Scientist: An exposed tyrosine sits on a loop of our target, the toxin MazF from a Secundilactobacillus toxin-antitoxin module, and an 80-residue helical minibinder is modelled against it.

The target is: MQTNDVVSQYVYFTQQSGGKTRPLLVVATNSDKYLVYKITSKYENKPEAIKDRYFPIEDWEAAGLNKPSYVDTYSGTMWLPTARMNKKIGHLTDNDILRFQQFLNQI

The starting binder is: EKLTAVEKLLKLIKEGASNEEFAEIYEEIKSNLGSYSASSKSVEEFIKKNKKEIDKYFDDEEEQRIFALIGLELLKKKNQ

This is the structural model for those sequences.
């Protein structure tokens, strides 16, 4: 796992059996943990304060995502253990890496 | 009139706070989520009863709890 990788994480439900996968963006790594942002497609119905901190991934298909998606910087980063159930599904394009750096400099 | 409970929550959040008020409440609840969740059984029941609809707007259970708790805080402020 490297910076700017798009990964899929399986997350168990807390109050029922099963779980679901969710996409994450890797922004830093160390020997035992990854620092990630959540990626979401659920933009339309969020408050404007949150929408202002959602980065639109322009080349989402090339990045390994299956629908228009956003990096959620409003929720902040989280650390994820390397032993967690994670699968690399893609990598941000150079275009979106630059756009994301510019987005982060403005907030 | 025809709004579901989840749609009422979304309307309350979008219309019931300025961006600055929302950000303040959000940070307070997120920083203290364990304490807020432990003290509000009604939020867990709301999420459970409305799971199918709530999943359309939110990706994970943490986000669902945060937004439901924001709704409660906004209602408390209106009722003072």
């Amino acid at each position: 796992m490297q910076t700017n990788d798009v990964v899929s994480q399986y997350v168990y439900f807390t109050q029922q059996s099963g779980g679901k996968t969710r996409p994450l963006l890797v922004v830093a790594t160390n020997s035992d943990k990854y620092l990630v942002y959540k990626i979401t497609s659920k933009y339309e119905n969020k408050p404007e304060a949150i929408k202002d901190r959602y980065f639109p991934i322009e080349d989402w298909e090339a990045a390994g995502l299956n629908k228009p998606s956003y990096v959620d910087t409003y929720s902040g980063t989280m650390w994820l253990p390397t032993a967690r159930m994670n699968k690399k599904i893609g990598h941000l394009t150079d275009n979106d890496i630059l756009r994301f750096q510019q987005f982060l400099n403005q907030i | 009139e025809k709004l579901t409970a989840v749609e009422k929550l979304l309307k309350l959040i979008k219309e019931g706070a300025s961006n600055e008020e929302f950000a303040e409440i959000y940070e307070e609840i997120k920083s203290n989520l364990g304490s807020y969740s432990a003290s509000s059984k009604s939020v867990e029941e709301f999420i459970k009863k409305n799971k199918k609809e709530i999943d359309k707007y939110f990706d994970d259970e943490e986000e669902q709890r945060i937004f439901a708790l924001i709704g409660l805080e906004l209602l408390k402020k209106k009722n003072q």

How do they meet?

Colleague: That tyrosine is target Y74. Binder helix 2 lies against it and the nearby target P47 and I50, while an acidic binder loop between helices 3 and 4 faces target K20, R22, K38 and K42. Every structure and outcome here is a computed prediction, unconfirmed by experiment. Each candidate adds mutations to the template, meaning the best binder so far.

Scientist: Does the candidate with K14I, F58Y, E61M and E62K outperform the starting binder?

Colleague: No, it is predicted to underperform badly. In the template, binder K14 rests on target N45, binder F58 on target K46, and binder E61 hydrogen-bonds to target T14; binder E62 has no steady partner. The candidate has no reliable placement. Methionine cannot reproduce the glutamate's hydrogen bonds, but any of the mutations could contribute.

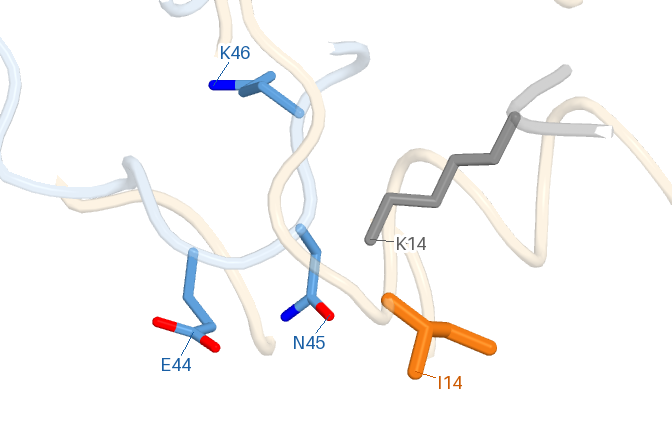
K14I is overlaid on the template's pose near target E44, N45 and K46, with the old side chain gray, the new one orange and target residues blue. Here and below, any dashes link polar atoms that lie close in one sampled model; the discussion ignores those that don't recur across predictions.

Scientist: Does D60E represent an improvement in binding?

Colleague: No, a large predicted regression. Binder D60, in the acidic loop, forms salt bridges with target R22 and K38, and with glutamate no convincing complex emerges. The charge is the same, so the extra methylene probably puts the carboxylate out of register with its partners.

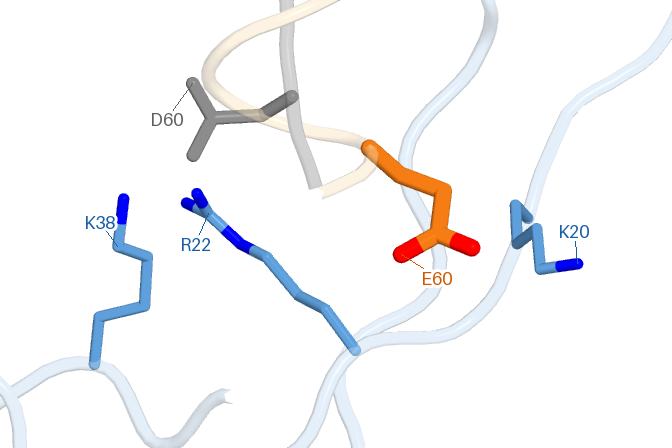
D60E is shown with target K20, R22 and K38.

Scientist: Do F22L, A23D, E44L and D59H give the target a stronger partner?

Colleague: No, a far weaker one in the prediction, with no dependable pose. Binder F22 normally covers target P47, I50 and Y74, and binder D59 hydrogen-bonds to target K20 and T40 and pairs with target K42. Binder A23 only grazes the target, and binder E44 has no lasting contact. Losing the ring or the loop charge could explain this, though neither is isolated.

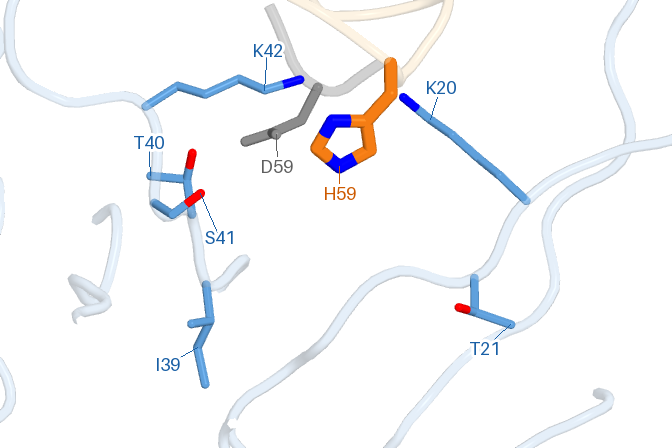
D59H is overlaid on the template's pose near target K20, T40 and K42.

Scientist: Do E7Q, L10I, N19K and I29V leave binding unchanged?

Colleague: No, predicted binding goes up, and this candidate becomes the template. On helix 2, binder K19 keeps the asparagine's contact with target A49 and adds a salt bridge to target D52. Binder position 10 still just brushes target N45, while positions 7 and 29 have no steady contacts. The new charge pair is the likeliest contributor, but the gain belongs to the whole set.

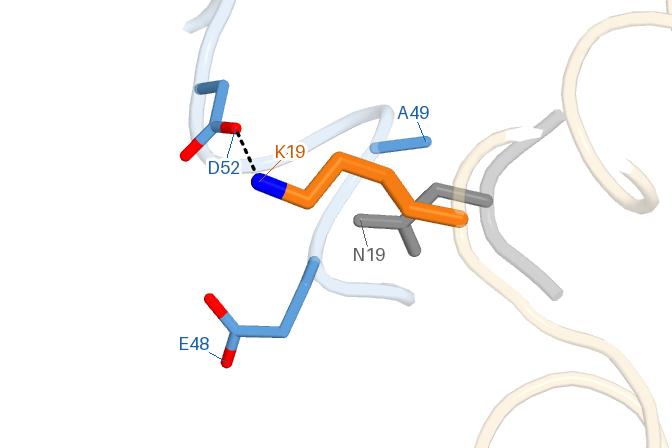
N19K is shown with target E48, A49 and D52.

Scientist: Is the version with K19A, E44D, D59N and F67L a better binder than the template?

Colleague: No, it is modelled as far poorer, and its position is uncertain. It removes the charges that pair binder K19 with target D52 and binder D59 with target K42. It also shortens binder E44, here hydrogen-bonded to target Q15, and replaces the ring of binder F67 against target P47 and I50. These effects cannot be separated.

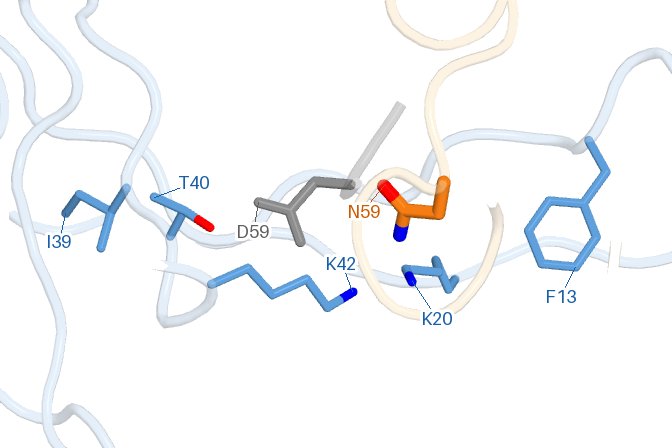
D59N is overlaid on the template's pose near target K20, T40 and K42.

Scientist: True or false: K2N, A23S, G34N and D55E would boost affinity.

Colleague: True, predicted affinity rises, and all four carry forward into the template. Binder E55 keeps the aspartate's backbone hydrogen bond to target K42. Binder S23 skims target A49 as well as Y74, and binder positions 2 and 34 still lack stable partners. The contacts do not explain the gain.

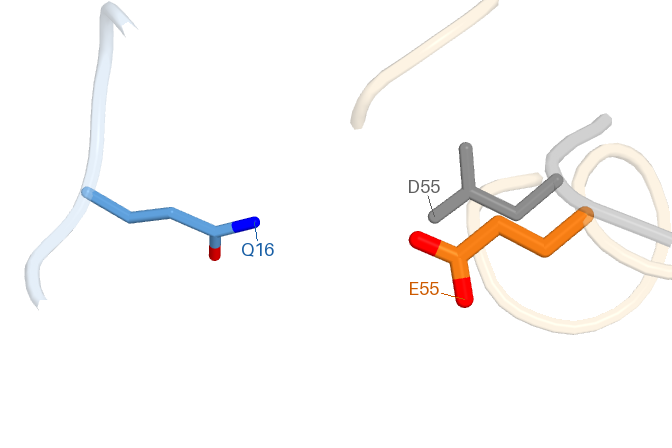
D55E is shown with target Q16.

Scientist: Does the S23Y candidate outperform the template?

Colleague: No, it is expected to underperform by a wide margin. Despite its size, the tyrosine only grazes target Y74. Meanwhile binder I13 loses target P47, and binder K14 loses target K46 and its hydrogen bond to the target E44 backbone. Bulk here may shift the binder enough to loosen helix 1, which alanine and serine avoid.

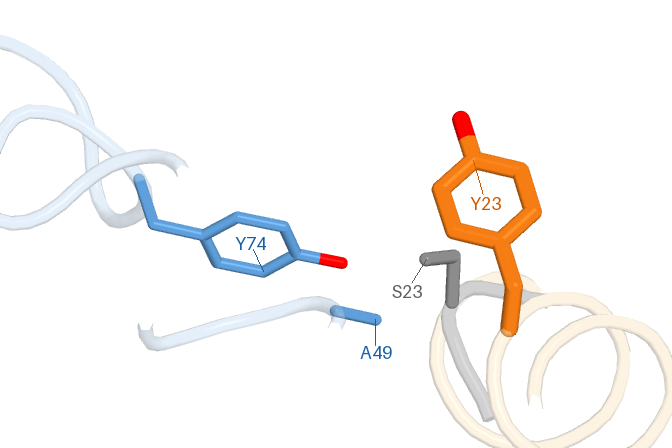
S23Y is shown with target A49 and Y74.

Scientist: Is F22N an improvement in binding?

Colleague: No, a severe computed regression, leaving no trustworthy arrangement. The ring of binder F22 spans target P47, I50 and Y74. A short, polar asparagine presumably cannot cover that hydrophobic surface, and burying its amide would be costly.

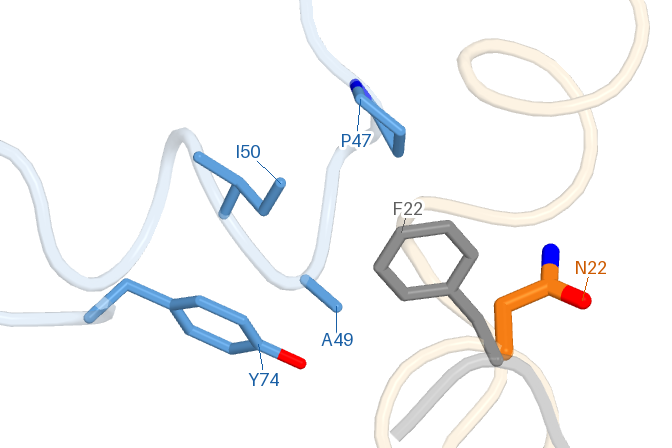
F22N is overlaid on the template's pose near target P47, I50 and Y74.

Scientist: Would K19I, Y57D, F58D and D59W make a stronger partner for the target?

Colleague: No, a much weaker one is predicted, with no clear docking. The mutations remove the salt bridges from binder K19 to target D52 and from binder D59 to target K42. They also strip the rings that binder Y57 and F58 lay on target N45 and K46, respectively. Neighbouring acids apparently cannot make up for those combined losses.

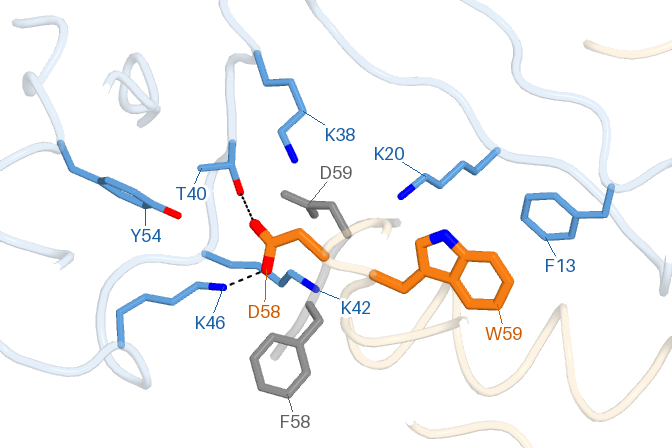
D59W and F58D are shown with target K20, T40, K42 and K46.

Scientist: Does F22M leave binding unchanged?

Colleague: No, modelled binding falls sharply. Methionine keeps target Y74 but lets go of target P47 and I50. Binder K14 and E61 also lose contacts, although binder D59 gains a salt bridge to target R22. Taken with F22N, this suggests the position needs a broad ring as well as hydrophobicity.

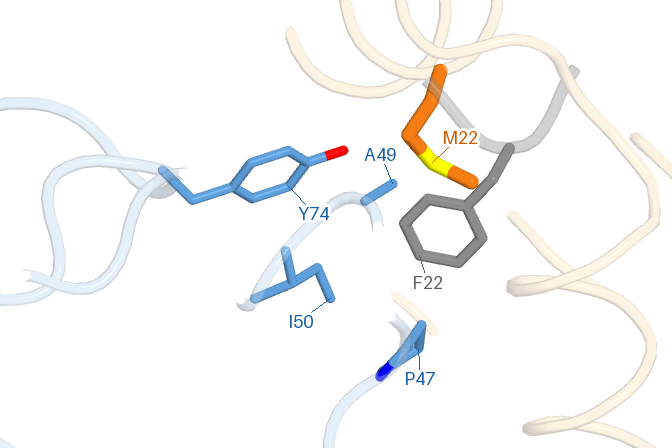
F22M is shown with target P47, I50 and Y74.

Scientist: Is the Y26N version a better binder?

Colleague: No, a far poorer one by prediction. Binder N26 still touches target Y74, as the tyrosine does, and even hydrogen-bonds to it. However, binder K30 loses its hydrogen bond to the target S75 backbone, binder K14 loses target K46, and binder K19 loses target E48. The larger ring may set how helix 2 sits.

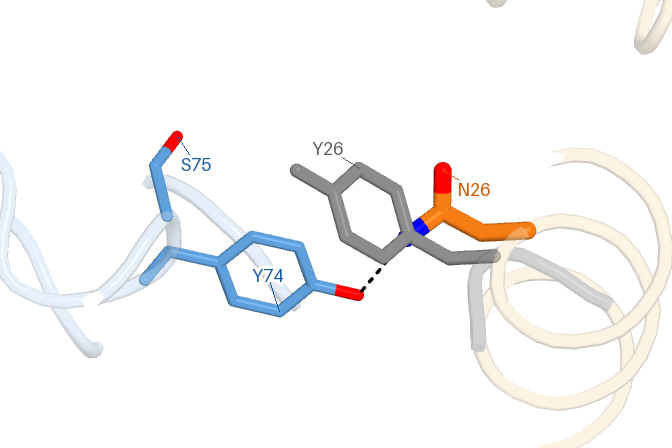
Y26N is shown with target Y74 and S75.

Scientist: True or false: K19P, F22M, E61D and E63Q would raise affinity.

Colleague: False; predicted affinity drops steeply, and the complex is poorly defined. F22M is already damaging alone. In addition, proline removes the bridge to target D52, glutamine removes binder E63's bridge to target K46, and aspartate shortens binder E61's reach toward target F13 and T14. Their individual costs are unknown.

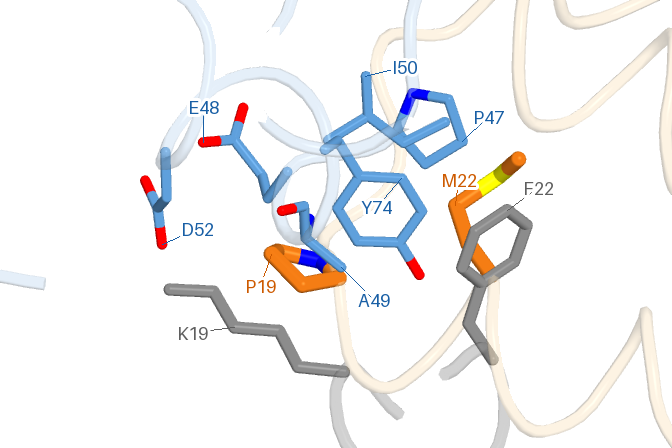
K19P and F22M are overlaid on the template's pose near target P47, I50, D52 and Y74.

Scientist: Does the candidate with Q7E, G16D, K19D and L72M outperform the template?

Colleague: No, it is predicted to underperform. Binder D19 still touches target A49 and hydrogen-bonds to its backbone, but it now sets a negative charge beside target D52 in place of a salt bridge. Binder K14 also loses its bond to target E44. The other mutated positions have no steady contacts, so repulsion is a plausible cause, though not an isolated one.

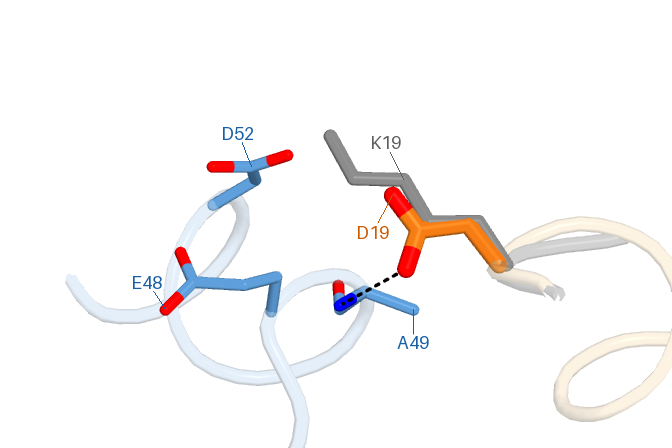
K19D is shown with target E48, A49 and D52.

Scientist: Does F67M represent an improvement?

Colleague: Yes, a predicted improvement, and it becomes the template. On helix 4, binder F67 touches target K46 and I50, whereas methionine keeps only I50. Elsewhere, binder E55 gains a salt bridge to target K20, and binder E63 no longer sits near the like-charged target D72. The flexible side chain may let the binder settle into better charge pairing.

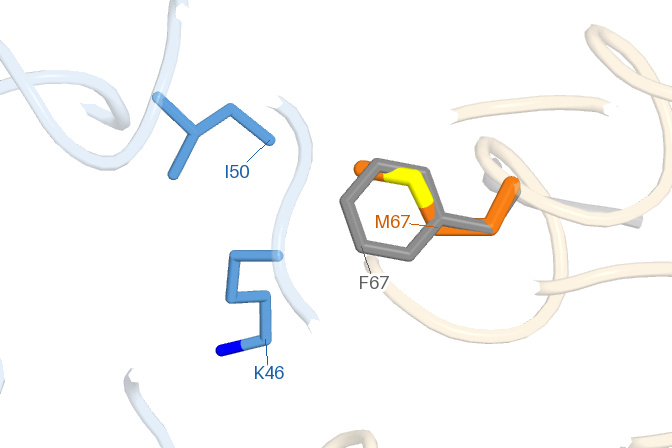
F67M is shown with target K46 and I50.

Scientist: Does Y26L give the target a stronger partner?

Colleague: No, it is computed to be far weaker. Leucine retains contact with target Y74, yet binder K30 loses target S75, binder K14 loses target K46, and binder E55 loses target K20. Polar and hydrophobic replacements both disturb other contacts, which suggests the tyrosine's size and shape help seat the binder.

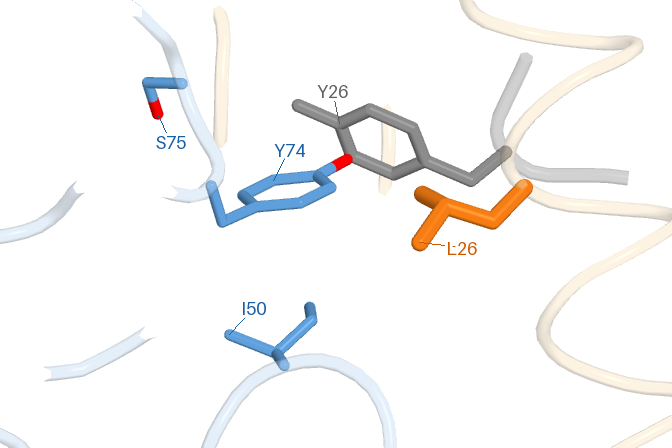
Y26L is shown with target I50, Y74 and S75.

Scientist: Do I10E, K30L, F58W and E61I leave binding unchanged?

Colleague: No, expected binding drops greatly, with no credible bound pose. Leucine and isoleucine cannot supply the side-chain hydrogen bonds from binder K30 to target S75 and from binder E61 to target T14. Tryptophan adds bulk beside target K46, and glutamate puts charge where binder I10 brushes target N45. No single cause can be assigned.

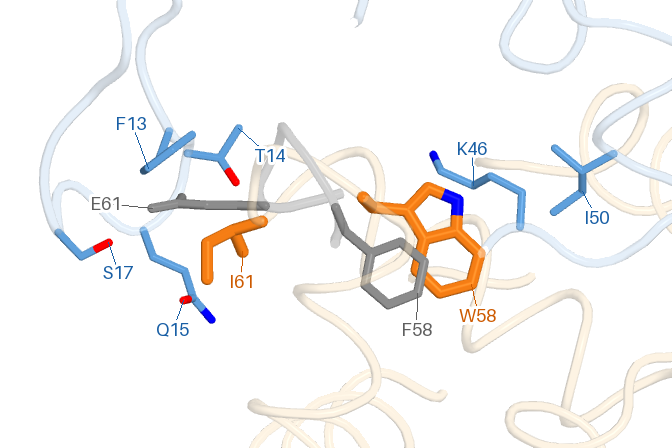
E61I and F58W are shown with target F13, T14, K46 and I50.

Scientist: Which design is best overall?

Colleague: The template carrying K2N, E7Q, L10I, N19K, A23S, I29V, G34N, D55E and F67M. It is predicted to bind far better than the start, with a confidently modelled interface.

Its sequence is: ENLTAVQKLIKLIKEGASKEEFSEIYEEVKSNLNSYSASSKSVEEFIKKNKKEIEKYFDDEEEQRIMALIGLELLKKKNQ

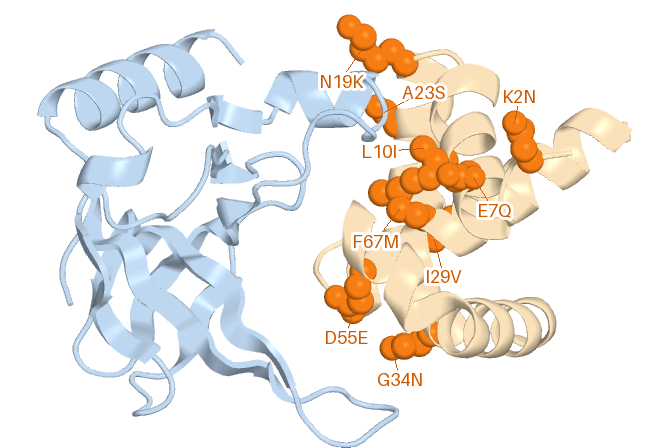
The final complex shows the target in pale blue and the binder in pale orange, with side chains that differ from the start as orange spheres.

Scientist: What does this target want from a binder?

Colleague: The predictions favor aromatic rings on helix 2, with binder F22 over target P47, A49 and I50, binder Y26 against target Y74, and a small residue at binder position 23. At binder position 67, beside target I50, they prefer methionine to phenylalanine.

They also favor precisely placed acids against the target's basic patch, most clearly binder D60 with target R22 and K38. Other pairings are supported by contacts and grouped mutations: binder D59 with target K42, binder E55 with target K20, binder E63 with target K46, and binder E61 hydrogen-bonded to target T14. The same holds for binder K19 facing target D52, binder K30 reaching the target S75 backbone, and the rings of binder Y57 and F58 on target N45 and K46.

On the binder, the predictions argue against replacing the rings at 22 or 26 with nonaromatic side chains, adding bulk at 23, or lengthening the aspartate at 60. More tentatively, they disfavor losing the charge at 59 or placing an acid at 19.